# Varying an antibody against a Bacteroidota peroxiredoxin

The antibody in this tutorial covers a patch of a Bacteroidota peroxiredoxin made of a helix, the loops at either end of it and a few neighboring segments. Like many protein surfaces, the patch mixes charged, polar and nonpolar side chains.

The target sequence is: MAKLTIGLSSGSIDKLTGAGVMMTGAAADDYEIEVYVLLTAARAFIKGNETLTDSVVEYPAHREYMIDKLNELNTPSWYEFFEQAKEFTDVKIYICSLAGKLWGGEKKEDFVDIVDGLCGIGQYLDAANEADLHINI

The binder is an antibody Fv, and it starts as: VH: QVQLVQSGAEVKKPGSSVKVSCKASGYTGKLNYIHWVRQAPGQGLEWIGVIDINEGLPAYNQKFKGRATITADKSTSTAYMELSSLRSEDTAVYYCARRLYIGGHLVYYFAVWGQGTLVTVSS VL: QIQLTQSPSSLSASVGDRVTITCSASSSLNYIYWYQQKPGKAPKAWIYKTSNLLSGVPSRFSGSGSGTDYTLTISSLQPEDFATYYCQQNDKHPRTFGGGTKVEIK

Here is the predicted structure of the unmutated complex.
């Protein structure tokens, strides 16, 4: 079984939705997936923050347009995409400890239910070196 | 109210195939997955696989890969599970089951179950 | 895959008895999930995330445990509690169930 490792560097909805789409596609192709949530991305994984729509990286003036269009297309939220990937294959989601602390998360219980644990940067680097496919987004 | 209604009991000979249906109703969410679980007489529960009815993409327990085929018909909100090359040890009640979204989040337990379909494999 | 071993496989008890069912995992889990099944019926979700009772589950039921060892306890067994109880893990693909514990009247 191939392994995909994803480094998440952004907690904006455009980036997280893109990651979710990649994970769903990889799950359909029998990948195991490890996700490493880095620095600013960790904000979205704090319990309660998974519903925020306050940020997009590309074209920030089009934030409301993008949200409206995704709803018109009946597109799942990024969190729903992540949940779907966990249903269809082995997905482990780790919060980098410094990243979690930046946003007030110190224990796994401070994060959304899809989070499997905390990690140090060394674990991410080892996973990326050993993956069949590594994507940073 | 979310409901899962399955096709009726079947009696099959060894080496044949069976196709069980599961019609979902009362669900309005964007993601529509159906899981398949079986239970041999006097035995525990065994997860077979899952399908997203909307996308038609299945995933399988490796034990059943190659014999089980899970499909869906989006227009009727129906999932199907076909098991080929039947053996006597495939005699079981076959359930479809699903999770729910509660408070905007997927629950990690099977909240809704179909009534079950008894498949008996005998000569 | 993660193997779940339930103990005992069956037990006989009287109304009012305290009943304890164990579930042992082959590797550490975040949470365990429990189902109740009566003869001829589909399983019903009973306890989620180790210790949380689903709606309609009597308070005489409790769940506890962590790591590899989990329990379901009935503090005072009632006639409607005679059923088979299954544990289930959701940490690793494929999802797996315990072999079940049948609770019978003595």
């Amino acid at each position: 079984m191939a392994k995909l490792t994803i480094g998440l560097s952004s907690g904006s909805i455009d980036k997280l939705t893109g990651a979710g789409v990649m994970m769903t596609g990889a799950a359909a192709d029998d990948y195991e997936i490890e996700v490493y949530v880095l620095l600013t991305a960790a904000r979205a994984f704090i319990k309660g923050n998974e519903t925020l729509t306050d940020s997009v990286v590309e074209y920030p003036a089009h934030r409301e347009y993008m949200i409206d269009k995704l709803n018109e297309l009946n597109t799942p939220s990024w969190y729903e995409f992540f949940e779907q990937a966990k249903e269809f294959t082995d997905v482990k989601i780790y919060i980098c400890s410094l990243a979690g602390k930046l946003w007030g998360g110190e224990k796994k219980e401070d994060f959304v239910d899809i989070v499997d644990g905390l990690c140090g940067i060394g674990q991410y680097l080892d996973a990326a070196n050993e993956a069949d496919l590594h994507i940073n987004i | 109210q979310v409901q899962l209604v399955q096709s009726g009991a079947e009696v099959k000979k060894p080496g044949s195939s069976v196709k069980v249906s599961c019609k979902a109703s009362g669900y309005t969410g964007k993601l529509n997955y159906i899981h398949w679980v079986r239970q041999a007489p006097g035995q525990g529960l065994e997860w077979i696989g899952v399908i997203d009815i909307n996308e038609g993409l299945p995933a399988y327990n490796q034990k059943f890969k190659g014999r089980a085929t899970i499909t869906a018909d989006k227009s009727t909100s129906t999932a199907y599970m076909e098991l080929s090359s039947l053996r006597s040890e495939d005699t079981a009640v076959y359930y479809c089951a699903r999770r729910l979204y509660i408070g905007g989040h997927l629950v990690y337990y099977f909240a809704v179950w179909g009534q079950g379909t008894l498949v008996t494999v005998s000569s | 895959q993660i193997q779940l071993t339930q103990s005992p496989s069956s037990l006989s008890a009287s109304v009012g008895d305290r009943v304890t069912i164990t579930c042992s995992a082959s590797s550490s889990l975040n949470y365990i999930y429990w189902y109740q099944q009566k003869p001829g019926k589909a399983p019903k979700a009973w306890i989620y995330k180790t210790s949380n009772l689903l709606s309609g589950v009597p308070s005489r039921f409790s769940g506890s445990g962590s790591g590899t060892d989990y329990t379901l306890t009935i503090s005072s067994l009632q006639p409607e509690d005679f059923a088979t109880y299954y544990c289930q893990q959701n940490d690793k693909h494929p999802r797996t169930f315990g072999g079940g514990t049948k609770v019978e009247i003595k």

HC and LC mark the binder's heavy and light chains, and CDRs are their binding loops. Numbering is sequential along each chain. All structures and changes in binding described here are computed predictions, not experimental observations. Each step alters the best design so far and is compared with it.

## HC D52E

HC D52, in CDR-H2, forms a hydrogen bond with target Q84. What happens if its side chain grows by a carbon and keeps its charge?

Predicted affinity stays about the same, so the starting design stands. The glutamate loses the hydrogen bond and only grazes target Q84 and F88, which suggests that this bond contributes little.

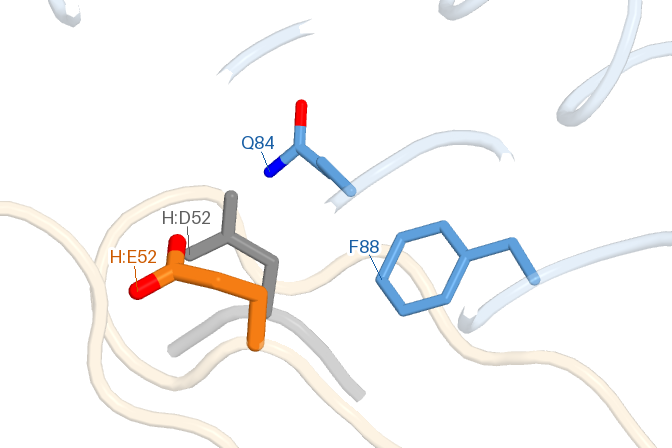
HC D52E is shown near target Q84 and F88, with the old side chain in gray, the new one in orange and target residues in blue. Throughout, dashed lines are the polar contacts of just the one model drawn; a bond that most other predictions lack is treated as absent in the text.

## HC Y101R

In CDR-H3, the ring of HC Y101 rests against target E80. How does an arginine fare there?

The change is computed to be favorable and is carried forward. Arginine still lies against target E80, and it forms salt bridges with E80 and E83. Nearby, HC H105 shifts its packing from target E50 to Y79. The likely benefit is a long, positive side chain reaching the acidic face of the helix.

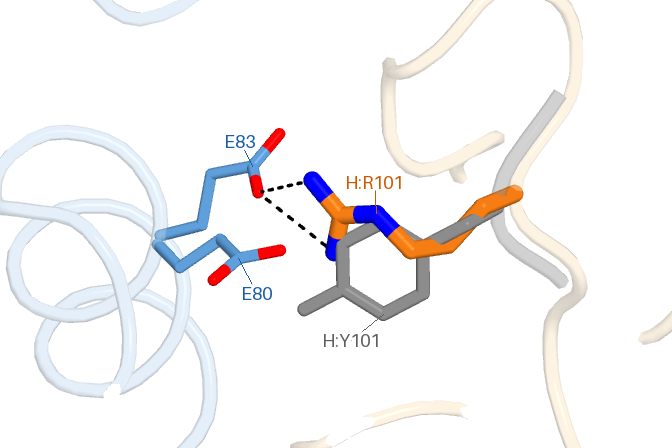
HC Y101R is shown with target E80 and E83.

## HC L31N

HC L31, in CDR-H1, lies against target P76, E80 and Q84. Does it matter if a polar asparagine replaces this leucine?

Computed binding hardly moves, and leucine stays. Asparagine makes only faint contact with target E80, and HC K30 no longer rests on target N74. The packing at this edge of the site seems to count for little.

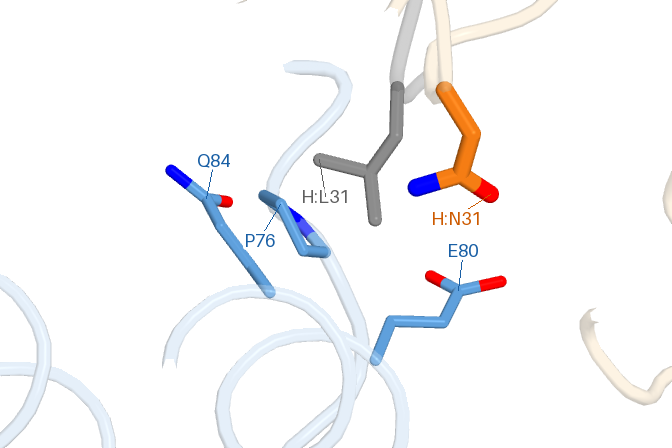
HC L31N appears beside target P76, E80 and Q84.

## HC L57M + LC H93L

HC L57, in CDR-H2, just brushes target A28 and F88. LC H93, in CDR-L3, sits against target F88 and T89, hydrogen-bonds to the backbone of E87 and uses its own backbone to bond with D90. What comes of methionine at the first position and leucine at the second?

Predicted affinity increases, and both changes are kept. HC M57 settles against target A28 and F88. LC L93 retains the contact with target T89 and the backbone bond to D90, but gives up E87 and F88. The longer, flexible methionine may fill a nonpolar gap, although this step alone cannot divide the credit.

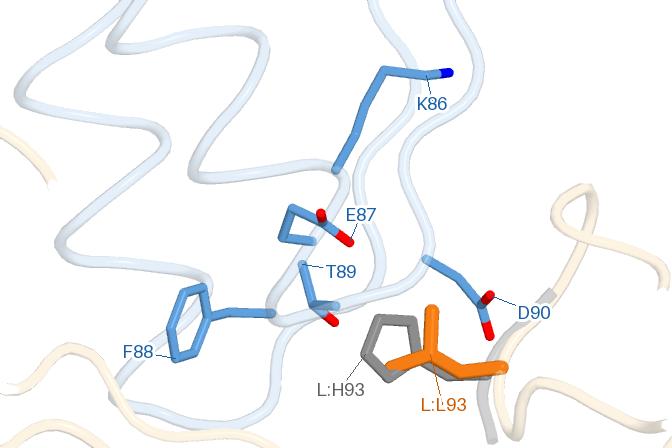
LC H93L is shown with target K86, E87, F88, T89 and D90.

## HC Y108R

In the best design so far, HC Y108 of CDR-H3 has only glancing contact with target E83 and I114. What does arginine do here?

The change is computed to be roughly neutral and is not kept. Arginine hydrogen-bonds to the backbone of target D113, but it also brings its positive charge close to that of target K86. The two effects may offset each other.

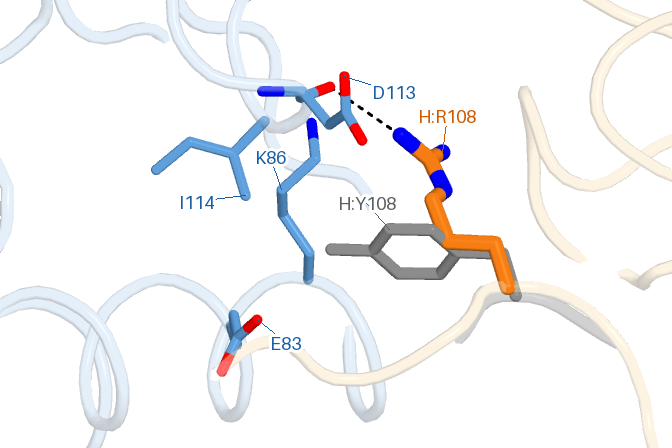
HC Y108R is drawn among target E83, K86, D113 and I114.

## HC Y33H + HC R101G

HC Y33, in CDR-H1, leans on target Q84, E87 and F88, while HC R101 pairs with target E80 and E83. How does the design respond when they shrink to histidine and glycine?

Predicted affinity is about level, so neither change is adopted. HC H33 keeps the tyrosine's partners and adds a hydrogen bond to target Q84. HC L31 also gains contact with Q84, and HC H35 bonds to target E87. Meanwhile, glycine has no lasting contact, and HC H105 lets go of target E50 and Y79. Gains around CDR-H1 plausibly make up for losses around CDR-H3.

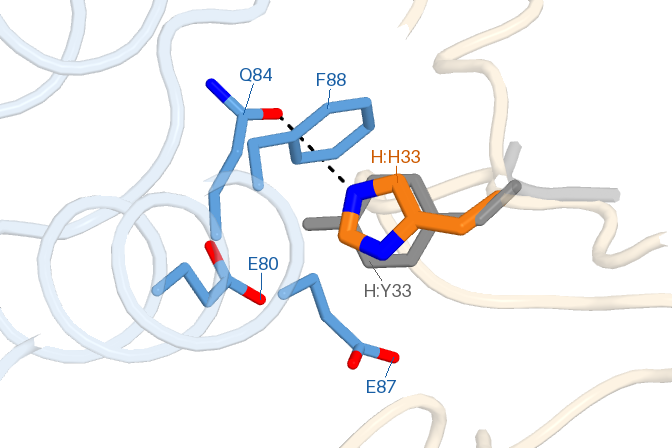
HC Y33H is shown with target E80, Q84, E87 and F88.

## HC P58T

HC P58, in CDR-H2, only skims target F88. What follows from exchanging its rigid ring for threonine?

Computed binding goes up, making this the best design so far. Threonine touches target F88 just as lightly, so its own contacts do not explain the result. Elsewhere, HC H35 gains a hydrogen bond to target E87. Removing proline's constraint on the backbone may let the nearby structure settle differently.

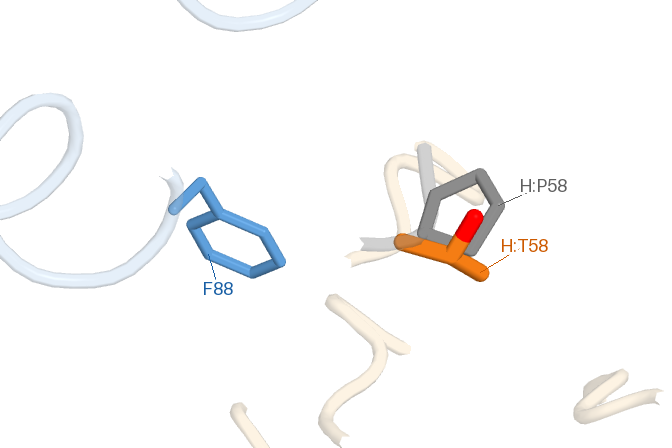
HC P58T appears next to target F88.

## HC Y108R + LC L54Q

HC Y108 now grazes target E83, E87 and I114, and LC L54, in CDR-L2, has no regular contact with the target. What is the effect of arginine at the first and glutamine at the second?

The variant is expected to bind about equally well and is set aside. Arginine lies near the like charge of target K86, glutamine does not engage the target, and LC R95 loses its hydrogen bond to the K86 backbone. Any cost from these shifts appears small.

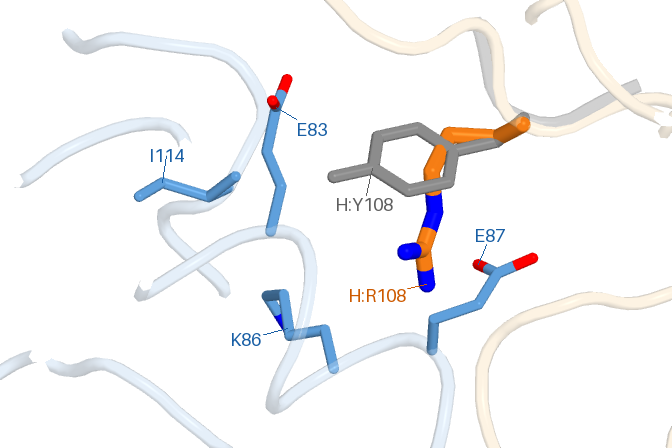
HC Y108R is shown with target E83, K86, E87 and I114.

## LC R95E

LC R95, in CDR-L3, forms a salt bridge with target E87 and hydrogen-bonds to the backbone of target K86 and E87. What if its charge is reversed?

Predicted affinity decreases sharply, and arginine stays. Glutamate loses these bonds and puts a negative charge beside target E87. HC R99 also loses its packing against E87, as does HC L106 against target E83, although LC L93 gains contact with target F88. Turning an attraction into a repulsion in the middle of the site is the likely cause.

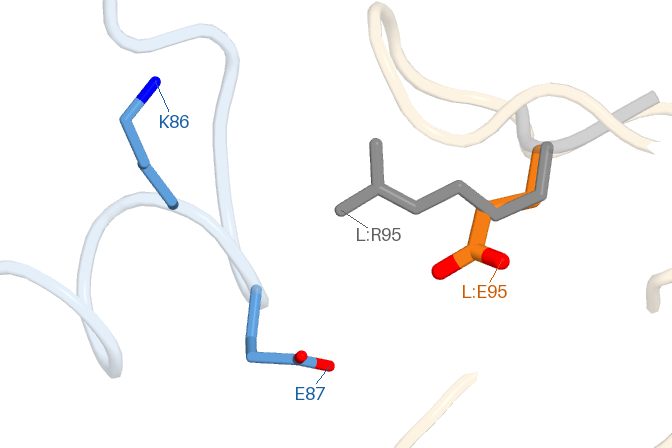
LC R95E is drawn with target K86 and E87.

## HC R99S

HC R99, in CDR-H3, lies along target E87 and forms a salt bridge with it. How does a small, uncharged serine compare?

This variant is expected to be a much weaker binder and is dropped. Serine scarcely reaches target E87. HC Y109 moves against that glutamate, and LC N30 and LC Y31 gain hydrogen bonds to target K108 and D113, respectively, but these apparently cannot replace the salt bridge. Since serine adds no repulsion, simply removing a positive partner of E87 seems costly.

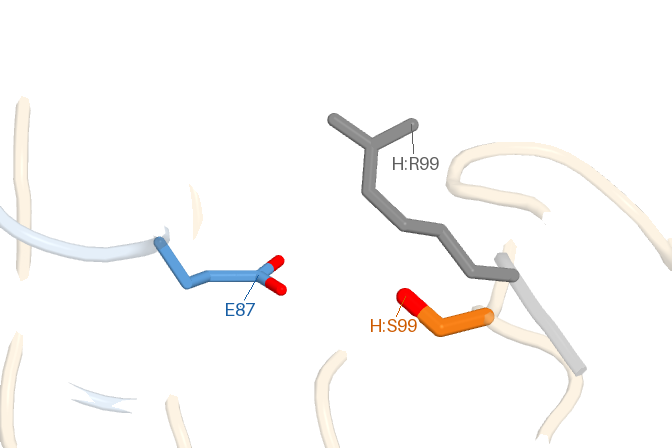
HC R99S is shown beside target E87.

## HC Y108R

HC Y108 still makes light contact with target E83, E87 and I114. How does arginine alone fare now that the design carries HC T58?

Computed binding is essentially unchanged, and tyrosine remains. Arginine again sits near target K86, and LC R95 again loses its bond to that residue's backbone. The result resembles the step that included LC L54Q, suggesting that the glutamine did little there.

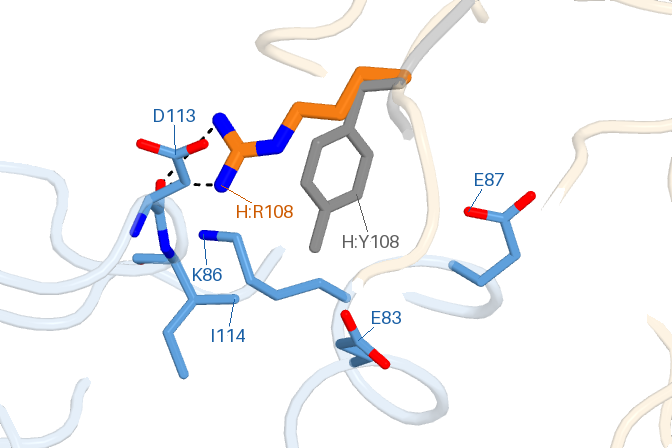
HC Y108R appears with target E83, K86, E87, D113 and I114.

## HC Y108R + LC L54Q + LC N90E

HC Y108 brushes target E83, E87 and I114, while neither LC L54 nor LC N90, in CDR-L3, has a persistent target contact. What happens when all three change together?

The combination is expected to help, and all three changes are carried forward. Neither new LC residue engages the target, and HC R108 lies near target K86. LC L93 gains packing against target D90, while HC R99 loses its packing against E87 and LC R95 its bond to the K86 backbone.

The same design without LC N90E was computed to be neutral, so that change appears to tip the balance, though it may depend on the other two. The contacts do not explain why.

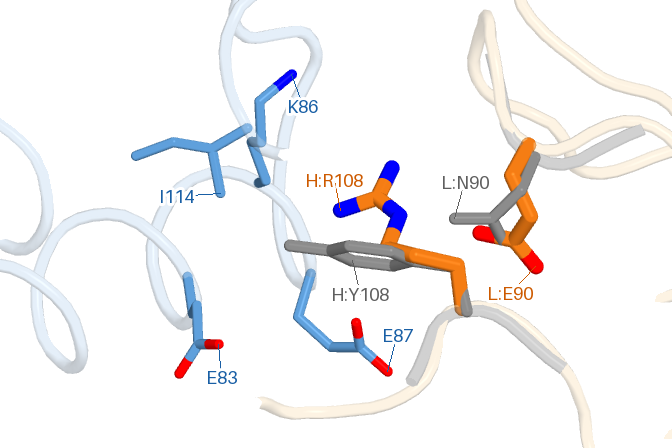
HC Y108R and LC N90E are shown with target E83, K86, E87 and I114.

## HC I51M

HC I51, in CDR-H2, is in marginal contact with target F88. Does an unbranched methionine make a difference?

Predicted affinity holds steady, so isoleucine is retained. Methionine's contact with target F88 is just as slight, and its extra reach seems to go unused.

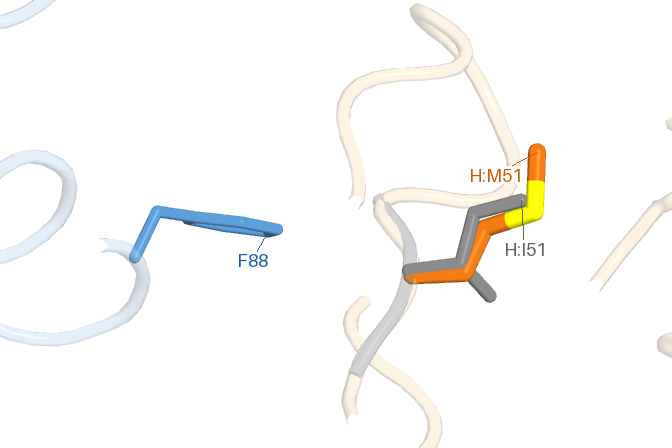
HC I51M is drawn near target F88.

## LC L93H

LC L93 rests against target T89 and D90 and bonds to D90 through its backbone. What does restoring the original histidine do?

The change is expected neither to help nor to hurt, and leucine stays. Histidine keeps those contacts, adds packing against target F88 and hydrogen-bonds to the backbone of target K86 and T89. HC M57 also reaches target A27. The cost of taking a polar ring out of water may cancel the new bonds. This result hints that HC L57M supplied the earlier paired gain, although the surrounding design has since changed.

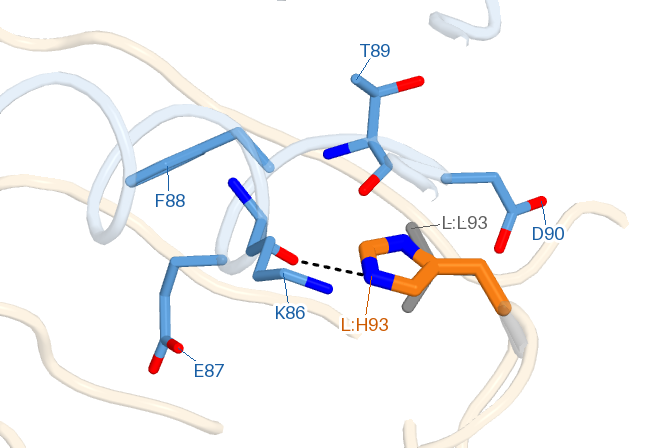
LC L93H is shown with target K86, E87, F88, T89 and D90.

## The final design

The best design overall carries HC L57M + HC P58T + HC Y101R + HC Y108R + LC L54Q + LC N90E + LC H93L. It is expected to be a much stronger binder than the start, and its interface is modelled with confidence.

Its sequence is: VH: QVQLVQSGAEVKKPGSSVKVSCKASGYTGKLNYIHWVRQAPGQGLEWIGVIDINEGMTAYNQKFKGRATITADKSTSTAYMELSSLRSEDTAVYYCARRLRIGGHLVRYFAVWGQGTLVTVSS VL: QIQLTQSPSSLSASVGDRVTITCSASSSLNYIYWYQQKPGKAPKAWIYKTSNLQSGVPSRFSGSGSGTDYTLTISSLQPEDFATYYCQQEDKLPRTFGGGTKVEIK

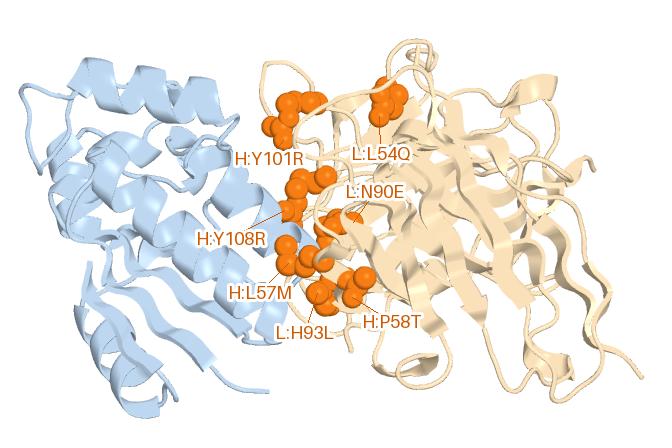
The whole final complex is shown with the target in pale blue, the binder in pale orange and the side chains that differ from the start as orange spheres.

## What this target wants from a binder

Above all, the predictions favor positive side chains facing the acidic helix. Arginines at HC 99 and LC 95 both form salt bridges with target E87. Arginine is also favored over tyrosine at HC 101, near target E80 and E83, although glycine is tolerated there alongside HC Y33H.

Around target F88, the favored design offers a largely nonpolar cradle of HC Y33, V50, M57 and A59, with the methionine also reaching target A28. LC 93 bonds to target D90 through its backbone and accepts leucine or histidine. Residues with little direct contact matter too: the predictions prefer threonine to proline at HC 58, and glutamate at LC 90 in the company of HC R108 and LC Q54. The alternatives tried at HC 31, 51 and 52 make little computed difference.

What the predictions most clearly advise against is taking a positive partner away from target E87, whether by substituting a short, neutral side chain or an acidic one.